The target is a PadR family transcriptional regulator from unclassified Desulfurococcales.

Target sequence: MPARNVLVRLERKLTVENLWLFIIASLLEGPTYAYDVRRRIRKYFGFSPSTITLYAVIYMLRREGLIRVASEQPKTYGVTEDGARALAEAVRYLEVSVDRIRGLMKRCSCTEGGGARPSS
Starting minibinder sequence: MSEKEKKAFKKEAKELMRIAAETGEVEEVKADLEEMLMQMDDPEEAKEKIKMVREAVREAKEEAAAQ

Predicted structure:
Amino acid sequence: MPARNVLVRLERKLTVENLWLFIIASLLEGPTYAYDVRRRIRKYFGFSPSTITLYAVIYMLRREGLIRVASEQPKTYGVTEDGARALAEAVRYLEVSVDRIRGLMKRCSCTEGGGARPSS
Amino acid sequence: MSEKEKKAFKKEAKELMRIAAETGEVEEVKADLEEMLMQMDDPEEAKEKIKMVREAVREAKEEAAAQ
């Protein structure tokens, strides 16, 4: 159960367990209904959350003021100013974290990629 | 749906309905979720999920009445 287990956990943490990121991102192009959000997530990010998990997160995001009801019948959802700000902050946090890890990887020869550039 | 998938769905639906009951929104949440499920490509899976949603609603109403 070596590296595969930790990578599966990472993927879950970065997708379904932080689904709010992808819901809000998928709504940036304009409001839509809940099942269409699921289709947009599949299209843009390559995964499909379960229907109940998707709606549960939409419901909670609405209560938190990060998305709003844009129209009825069918009910559609749009991003609020607070939601757009939260997404931007999350993207910035992820960017910084990746850059820092990558910087350490470049300094450690044990993780060097590519055989085209010998160190000696 | 597998039995594992049914169990997970029922658990999530029950939790969602408990949260909705705290704010008096069970009927709105039920209607929204059923609307979304009716948009699925597989009508037999949609019917199974809607049945489980209705069961979760019934359970949430019973718990509220017992208090």

Every structure and binding effect described here is computed by a model, not measured, and none should be taken as an experimental result.

## Design 1: I19Y/E35I

Tested together on the starting design, these changes are computed to be strongly unfavorable, so the start remains the working design. I19, in the binder's helix 1, only grazes the target's Y59, M60 and R63, while E35, in helix 2, rests against the target's P74. With both replaced, the model finds no trustworthy placement for the binder. The lost contacts are modest and don't explain so large a drop.

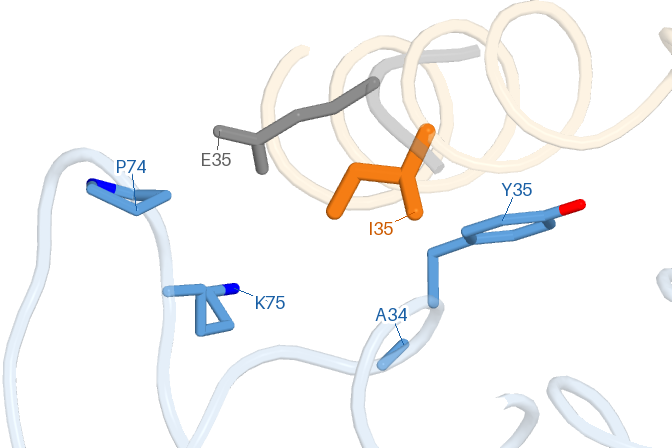
E35I, with the old side chain in gray, the new one in orange and the target's A34, Y35, P74 and K75 in blue, the variant laid onto the earlier design's pose. In every panel, a dashed line is a polar contact in that particular model; the text goes by what most predictions agree on, which may be fewer bonds.

## Design 2: E28K/M40H

This pair is also computed to be strongly unfavorable, and the working design is unchanged. E28, in helix 2, forms salt bridges with the target's R62 and K75. M40, in the loop after that helix, lies against the target's Y35. No reliable pose emerges for the variant. A likely contributor is charge: lysine at 28 would bring a positive group toward two positive target residues.

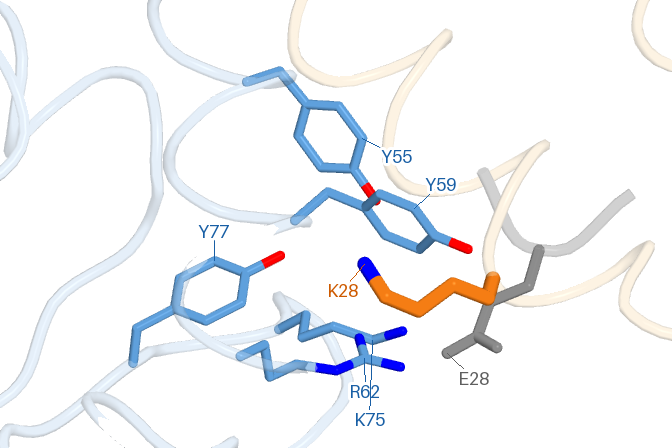
E28K beside the target's Y55, Y59, R62, K75 and Y77, the variant laid onto the earlier design's pose.

## Design 3: E25I/D32E

Both changes fall in helix 2, and together they are computed to be strongly unfavorable; the working design stays put. E25 hydrogen-bonds to the target's Y59 and packs against it. D32 hydrogen-bonds to Y55, packs on Y55 and K75, and forms a salt bridge with K75. The variant's position on the target is too uncertain to read. Isoleucine's side chain cannot hydrogen-bond, which may matter at 25, but D32E could share the blame.

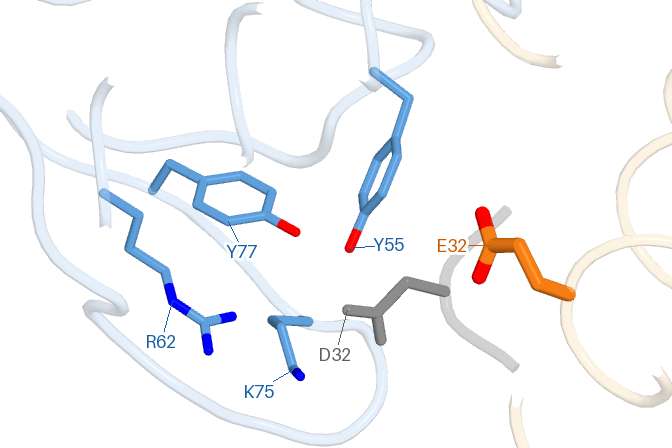
D32E beside the target's Y55, R62, K75 and Y77, the variant laid onto the earlier design's pose.

## Design 4: D32I/L37S

The model again computes a strongly unfavorable result, and the working design carries on as before. D32 contributes its links to the target's Y55 and K75, while L37, further along helix 2, packs on the target's T51. The binder loses any dependable placement once both are changed. Isoleucine has no charge to pair with K75, a plausible part of the problem, although the effect of L37S cannot be separated from it.

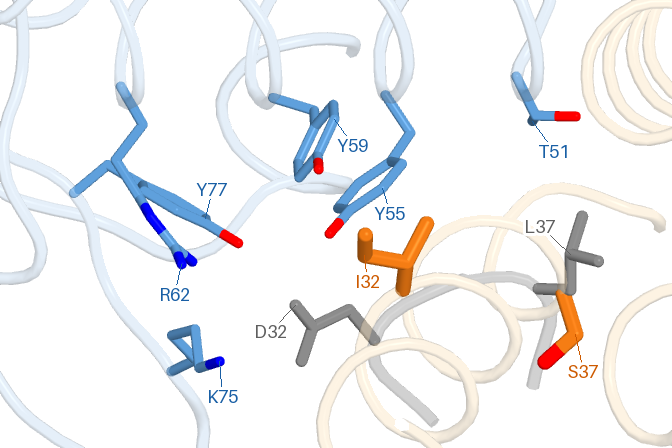
D32I and L37S beside the target's T51, Y55, Y59, R62, K75 and Y77, the variant laid onto the earlier design's pose.

## Design 5: E25I/V29K

Changing these two helix 2 positions is computed to be strongly unfavorable, so neither change is kept. E25 and V29 both pack on the target's Y59, and E25 also hydrogen-bonds to it. The variant has no pose the model trusts. One inference is that lysine puts a charge where a small nonpolar side chain had met an aromatic ring, though E25I is altered at the same time.

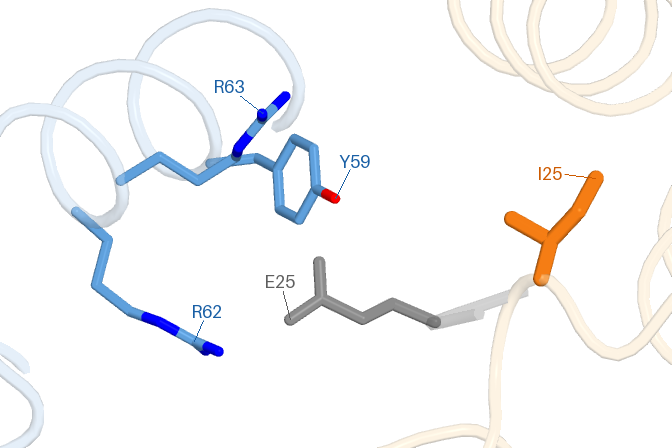
E25I beside the target's Y59, R62 and R63, the variant laid onto the earlier design's pose.

## Design 6: Q39H/M40L

These neighboring changes, at the end of helix 2 and the start of the loop, are computed to be strongly unfavorable. The working design is still the starting one. Q39 packs on the target's Y33 and Y35, and M40 on Y35. Where the variant would sit is left unresolved. The old contacts alone do not show why such moderate substitutions should cost so much.

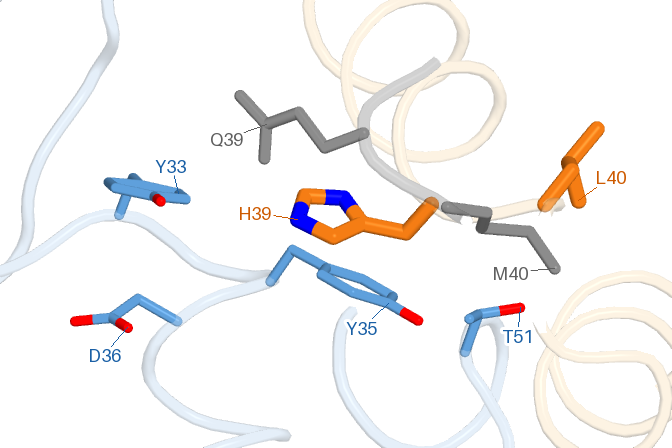
Q39H and M40L beside the target's Y33, Y35, D36 and T51, the variant laid onto the earlier design's pose.

## Design 7: E35Y/D41I

This pair is computed to be about neutral, and it is not carried forward. Y35 of the binder still packs on the target's P74, as E35 did. In the loop, D41 makes only light contact with the target's Y35, and I41 holds no lasting contact at all. Little is gained or lost at the interface, which fits the flat result.

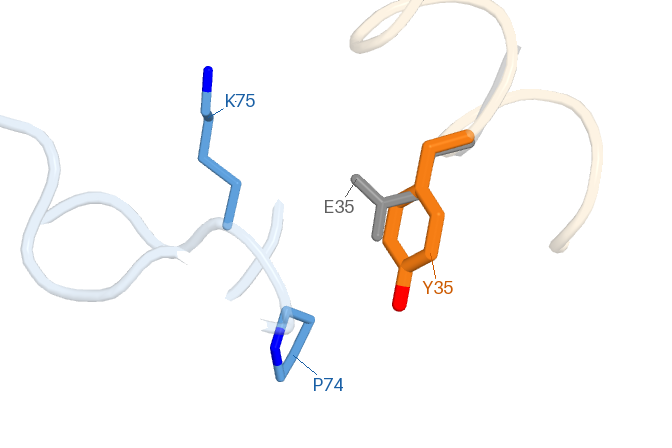
E35Y beside the target's P74 and K75.

## Design 8: L16F/Q39F

Placing phenylalanine at both positions is computed to be favorable, and this becomes the working design. In helix 1, F16 packs on the same target residues as L16 did: Y55, A56 and Y59. In helix 2, F39 keeps the packing on Y33 and Y35, adds P74, and makes a hydrogen bond from its own backbone to the target's R39. Elsewhere, the binder's A13 now packs on I52, and E25 gains a salt bridge with R63. A larger nonpolar surface at 39 probably suits the tyrosines and proline there, but the two changes are not tested apart.

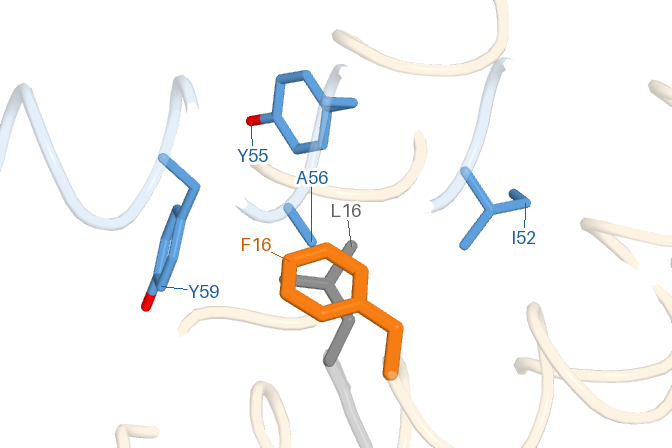
L16F beside the target's I52, Y55, A56 and Y59.

## Design 9: M40L/V53M

Measured against the new working design, this pair is computed to be strongly unfavorable and is dropped. M40 packs on the target's Y35; L40 leaves it and makes only slight contact with R38 and T51. V53, in helix 3, has a faint touch on I52, which M53 does not keep. The binder's A13 also loses its packing on I52. The weaker nonpolar contact may contribute, but it seems a thin explanation for so large a loss.

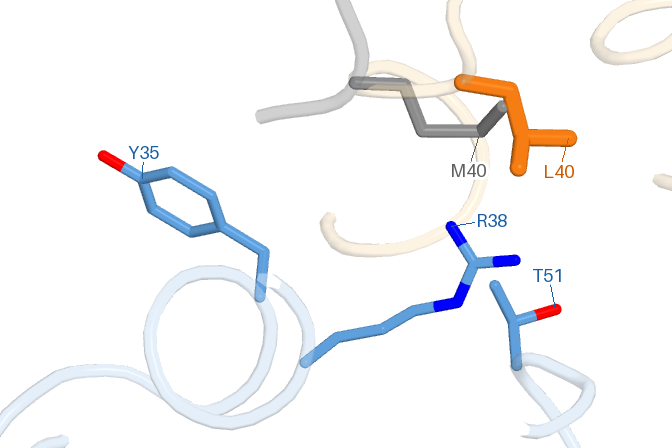
M40L beside the target's Y35, R38 and T51.

## Design 10: M36L/L37F

These adjacent helix 2 changes are computed to be strongly unfavorable, leaving the working design as it was. M36 packs on the target's A34, Y35, T51 and L54, and L37 packs on T51. The model offers no believable pose for the variant. Both new residues are still nonpolar, so polarity is not the issue; altered size or shape in a crowded area is a reasonable guess.

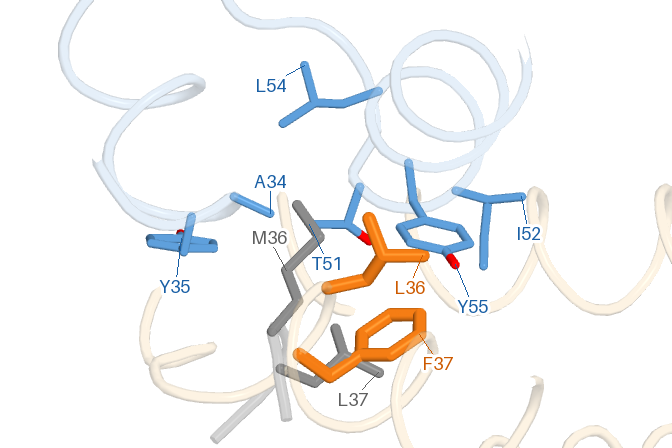
M36L and L37F beside the target's A34, Y35, T51, I52, L54 and Y55, the variant laid onto the earlier design's pose.

## Design 11: F16V/K49E

The two changes together are computed to be favorable, and they are carried into the working design. V16 keeps its packing on the target's Y55 and A56 but gives up Y59. In helix 3, K49 had only brushed T51, whereas E49 hydrogen-bonds to it. The binder's E12 also begins to pack on T53, while losing a hydrogen bond to S50. The new bond at 49 may help, though nothing here separates its effect from that of F16V.

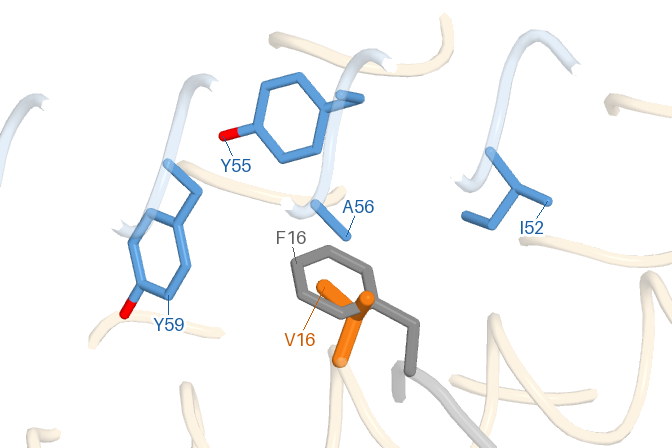
F16V beside the target's I52, Y55, A56 and Y59.

## Design 12: F9L/E28R

This combination is computed to be strongly unfavorable, and the working design stands. F9, in helix 1, packs on the target's I52; L9 packs on S50 instead. R28 has no lasting target contact, so E28's salt bridges with R62 and K75 disappear. E49 and M36 pick up contacts, but V16, D32 and L33 each lose some. Like charges at 28 are a likely cost, with F9L possibly adding to it.

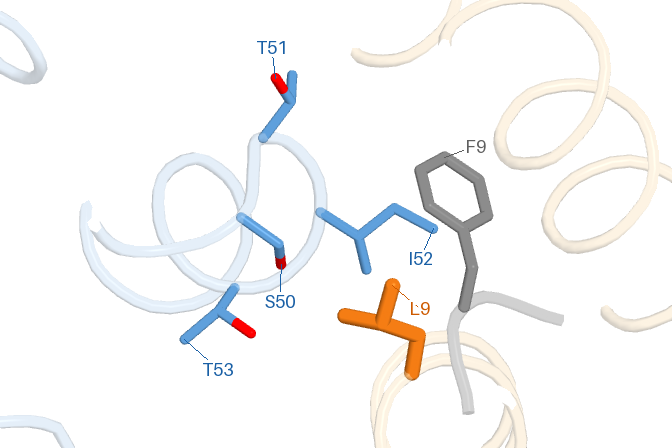
F9L beside the target's S50, T51, I52 and T53.

## Design 13: V29L/F39E

Here too the result is computed to be strongly unfavorable, and neither change is retained. L29 still packs on the target's Y59 but exchanges Y55 for A56. E39 loses everything F39 had: the packing on Y33, Y35 and P74, and the backbone hydrogen bond to R39. The whole binder shifts, rearranging contacts elsewhere. A charged side chain is probably a poor substitute for an aromatic one at 39, although V29L may play a part.

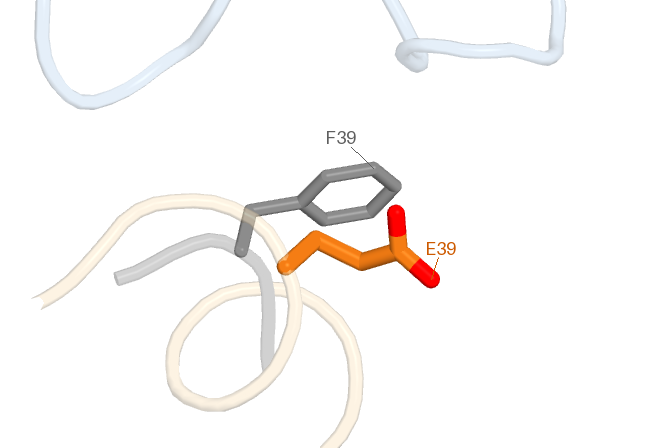
F39E, with the old binder laid onto the new pose and no target residue close enough to be drawn.

## Design 14: E12R/E28S

Together these changes are computed to be about neutral, so the working design does not change. E12, in helix 1, packs on the target's I52 and T53 and hydrogen-bonds to T53; R12 packs on I52 and A56. S28 has no steady target contact, ending two salt bridges, but the binder's E25 gains one with R62. That new pairing may offset some of the loss.

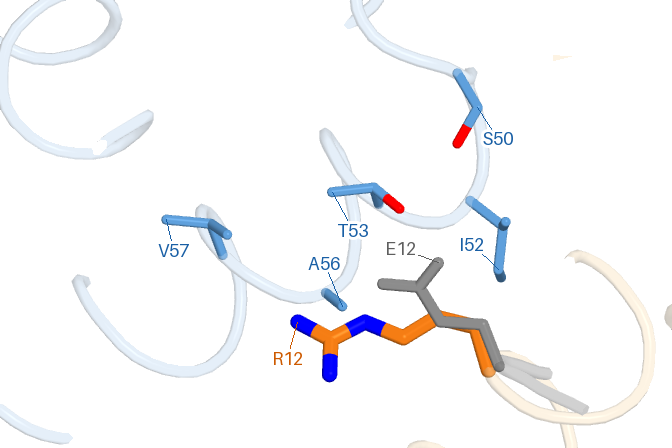
E12R beside the target's S50, I52, T53, A56 and V57.

## Design 15: D32E/E49K

This pair is computed to be strongly unfavorable and goes no further. In the working design, D32 hydrogen-bonds to the target's Y55, packs on Y55 and K75, and bridges to both R62 and K75. E49 hydrogen-bonds to T51. The variant yields no dependable pose. Since E32 keeps the negative charge, its extra length may be the trouble, but E49K is an equally open suspect.

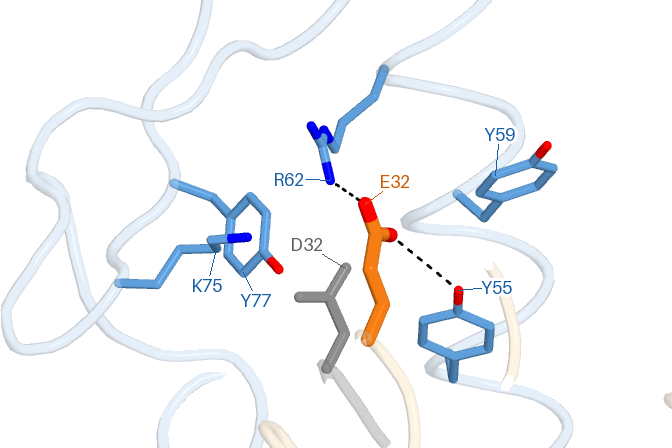
D32E beside the target's Y55, Y59, R62, K75 and Y77.

## Design 16: V29A/D32N

Trimming V29 and neutralizing D32 is computed to be strongly unfavorable, and the working design holds. V29 packs on the target's Y55 and Y59, one helical turn from D32 and its polar contacts. With both changed, the binder's placement can't be trusted. Asparagine has no charge for salt bridges with R62 and K75, a likely factor, while alanine offers less nonpolar surface.

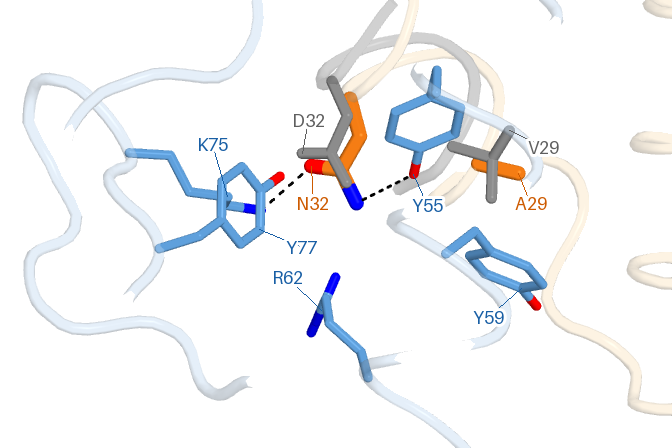
V29A and D32N beside the target's Y55, Y59, R62, K75 and Y77.

## Design 17: E28R/E35Q

This last pair is computed to be unfavorable, though less severely than many others, and it is not adopted. R28 makes only marginal contact with the target's R62 and K75, where E28 had formed salt bridges. Q35 keeps E35's packing on P74 and its hydrogen bond to the backbone of K75. The loss therefore more likely comes from like charges at 28.

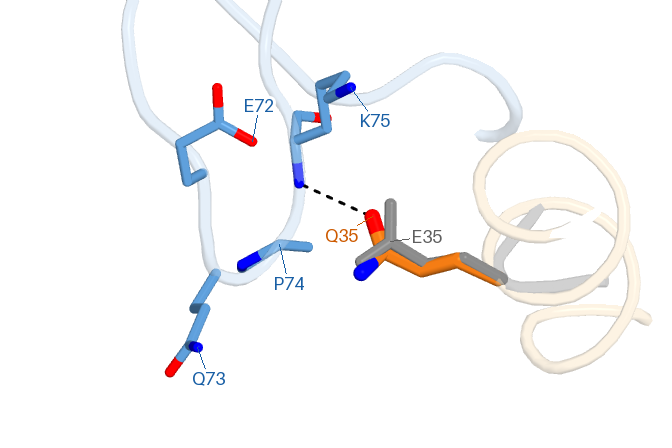
E35Q beside the target's E72, Q73, P74 and K75.

## The final design

The best design overall is the one from design 11. It differs from the start by L16V/Q39F/K49E and is computed to be strongly favorable relative to it.

Final sequence: MSEKEKKAFKKEAKEVMRIAAETGEVEEVKADLEEMLMFMDDPEEAKEEIKMVREAVREAKEEAAAQ

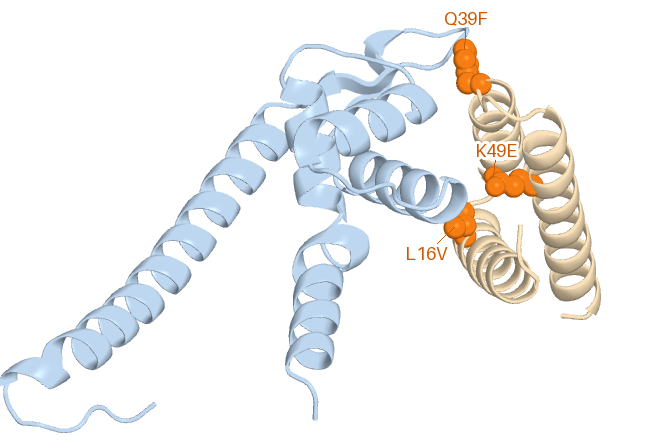
The whole final complex, with the target in pale blue, the binder in pale orange and the side chains that differ from the start as orange spheres.

## What this target wants from a binder

The predictions favor a helix 2 that combines acidic and nonpolar side chains. Aspartate at 32 meets the target's Y55, R62 and K75, and glutamate, isoleucine and asparagine all appear in strongly unfavorable pairs there. Glutamate at 25 suits Y59 and R63. At 28, avoid lysine and arginine; serine is tolerated alongside E12R, so an acid is helpful but perhaps not essential.

Nonpolar contacts matter just as much. The predictions favor valine at 29, methionine at 36 and 40, and leucine at 37, since every replacement tried falls in a strongly unfavorable pair. Phenylalanine at 39 suits Y33, Y35 and P74, whereas histidine and glutamate fare badly in their pairs. Phenylalanine at 9 covers I52, and a modest nonpolar residue at 16 sits well against Y55 and A56. Glutamate at 49 can reach T51.

Position 35 looks more forgiving, because tyrosine there is part of a neutral pair. Since every change was tested with a partner, these preferences remain inferences about positions, not isolated effects.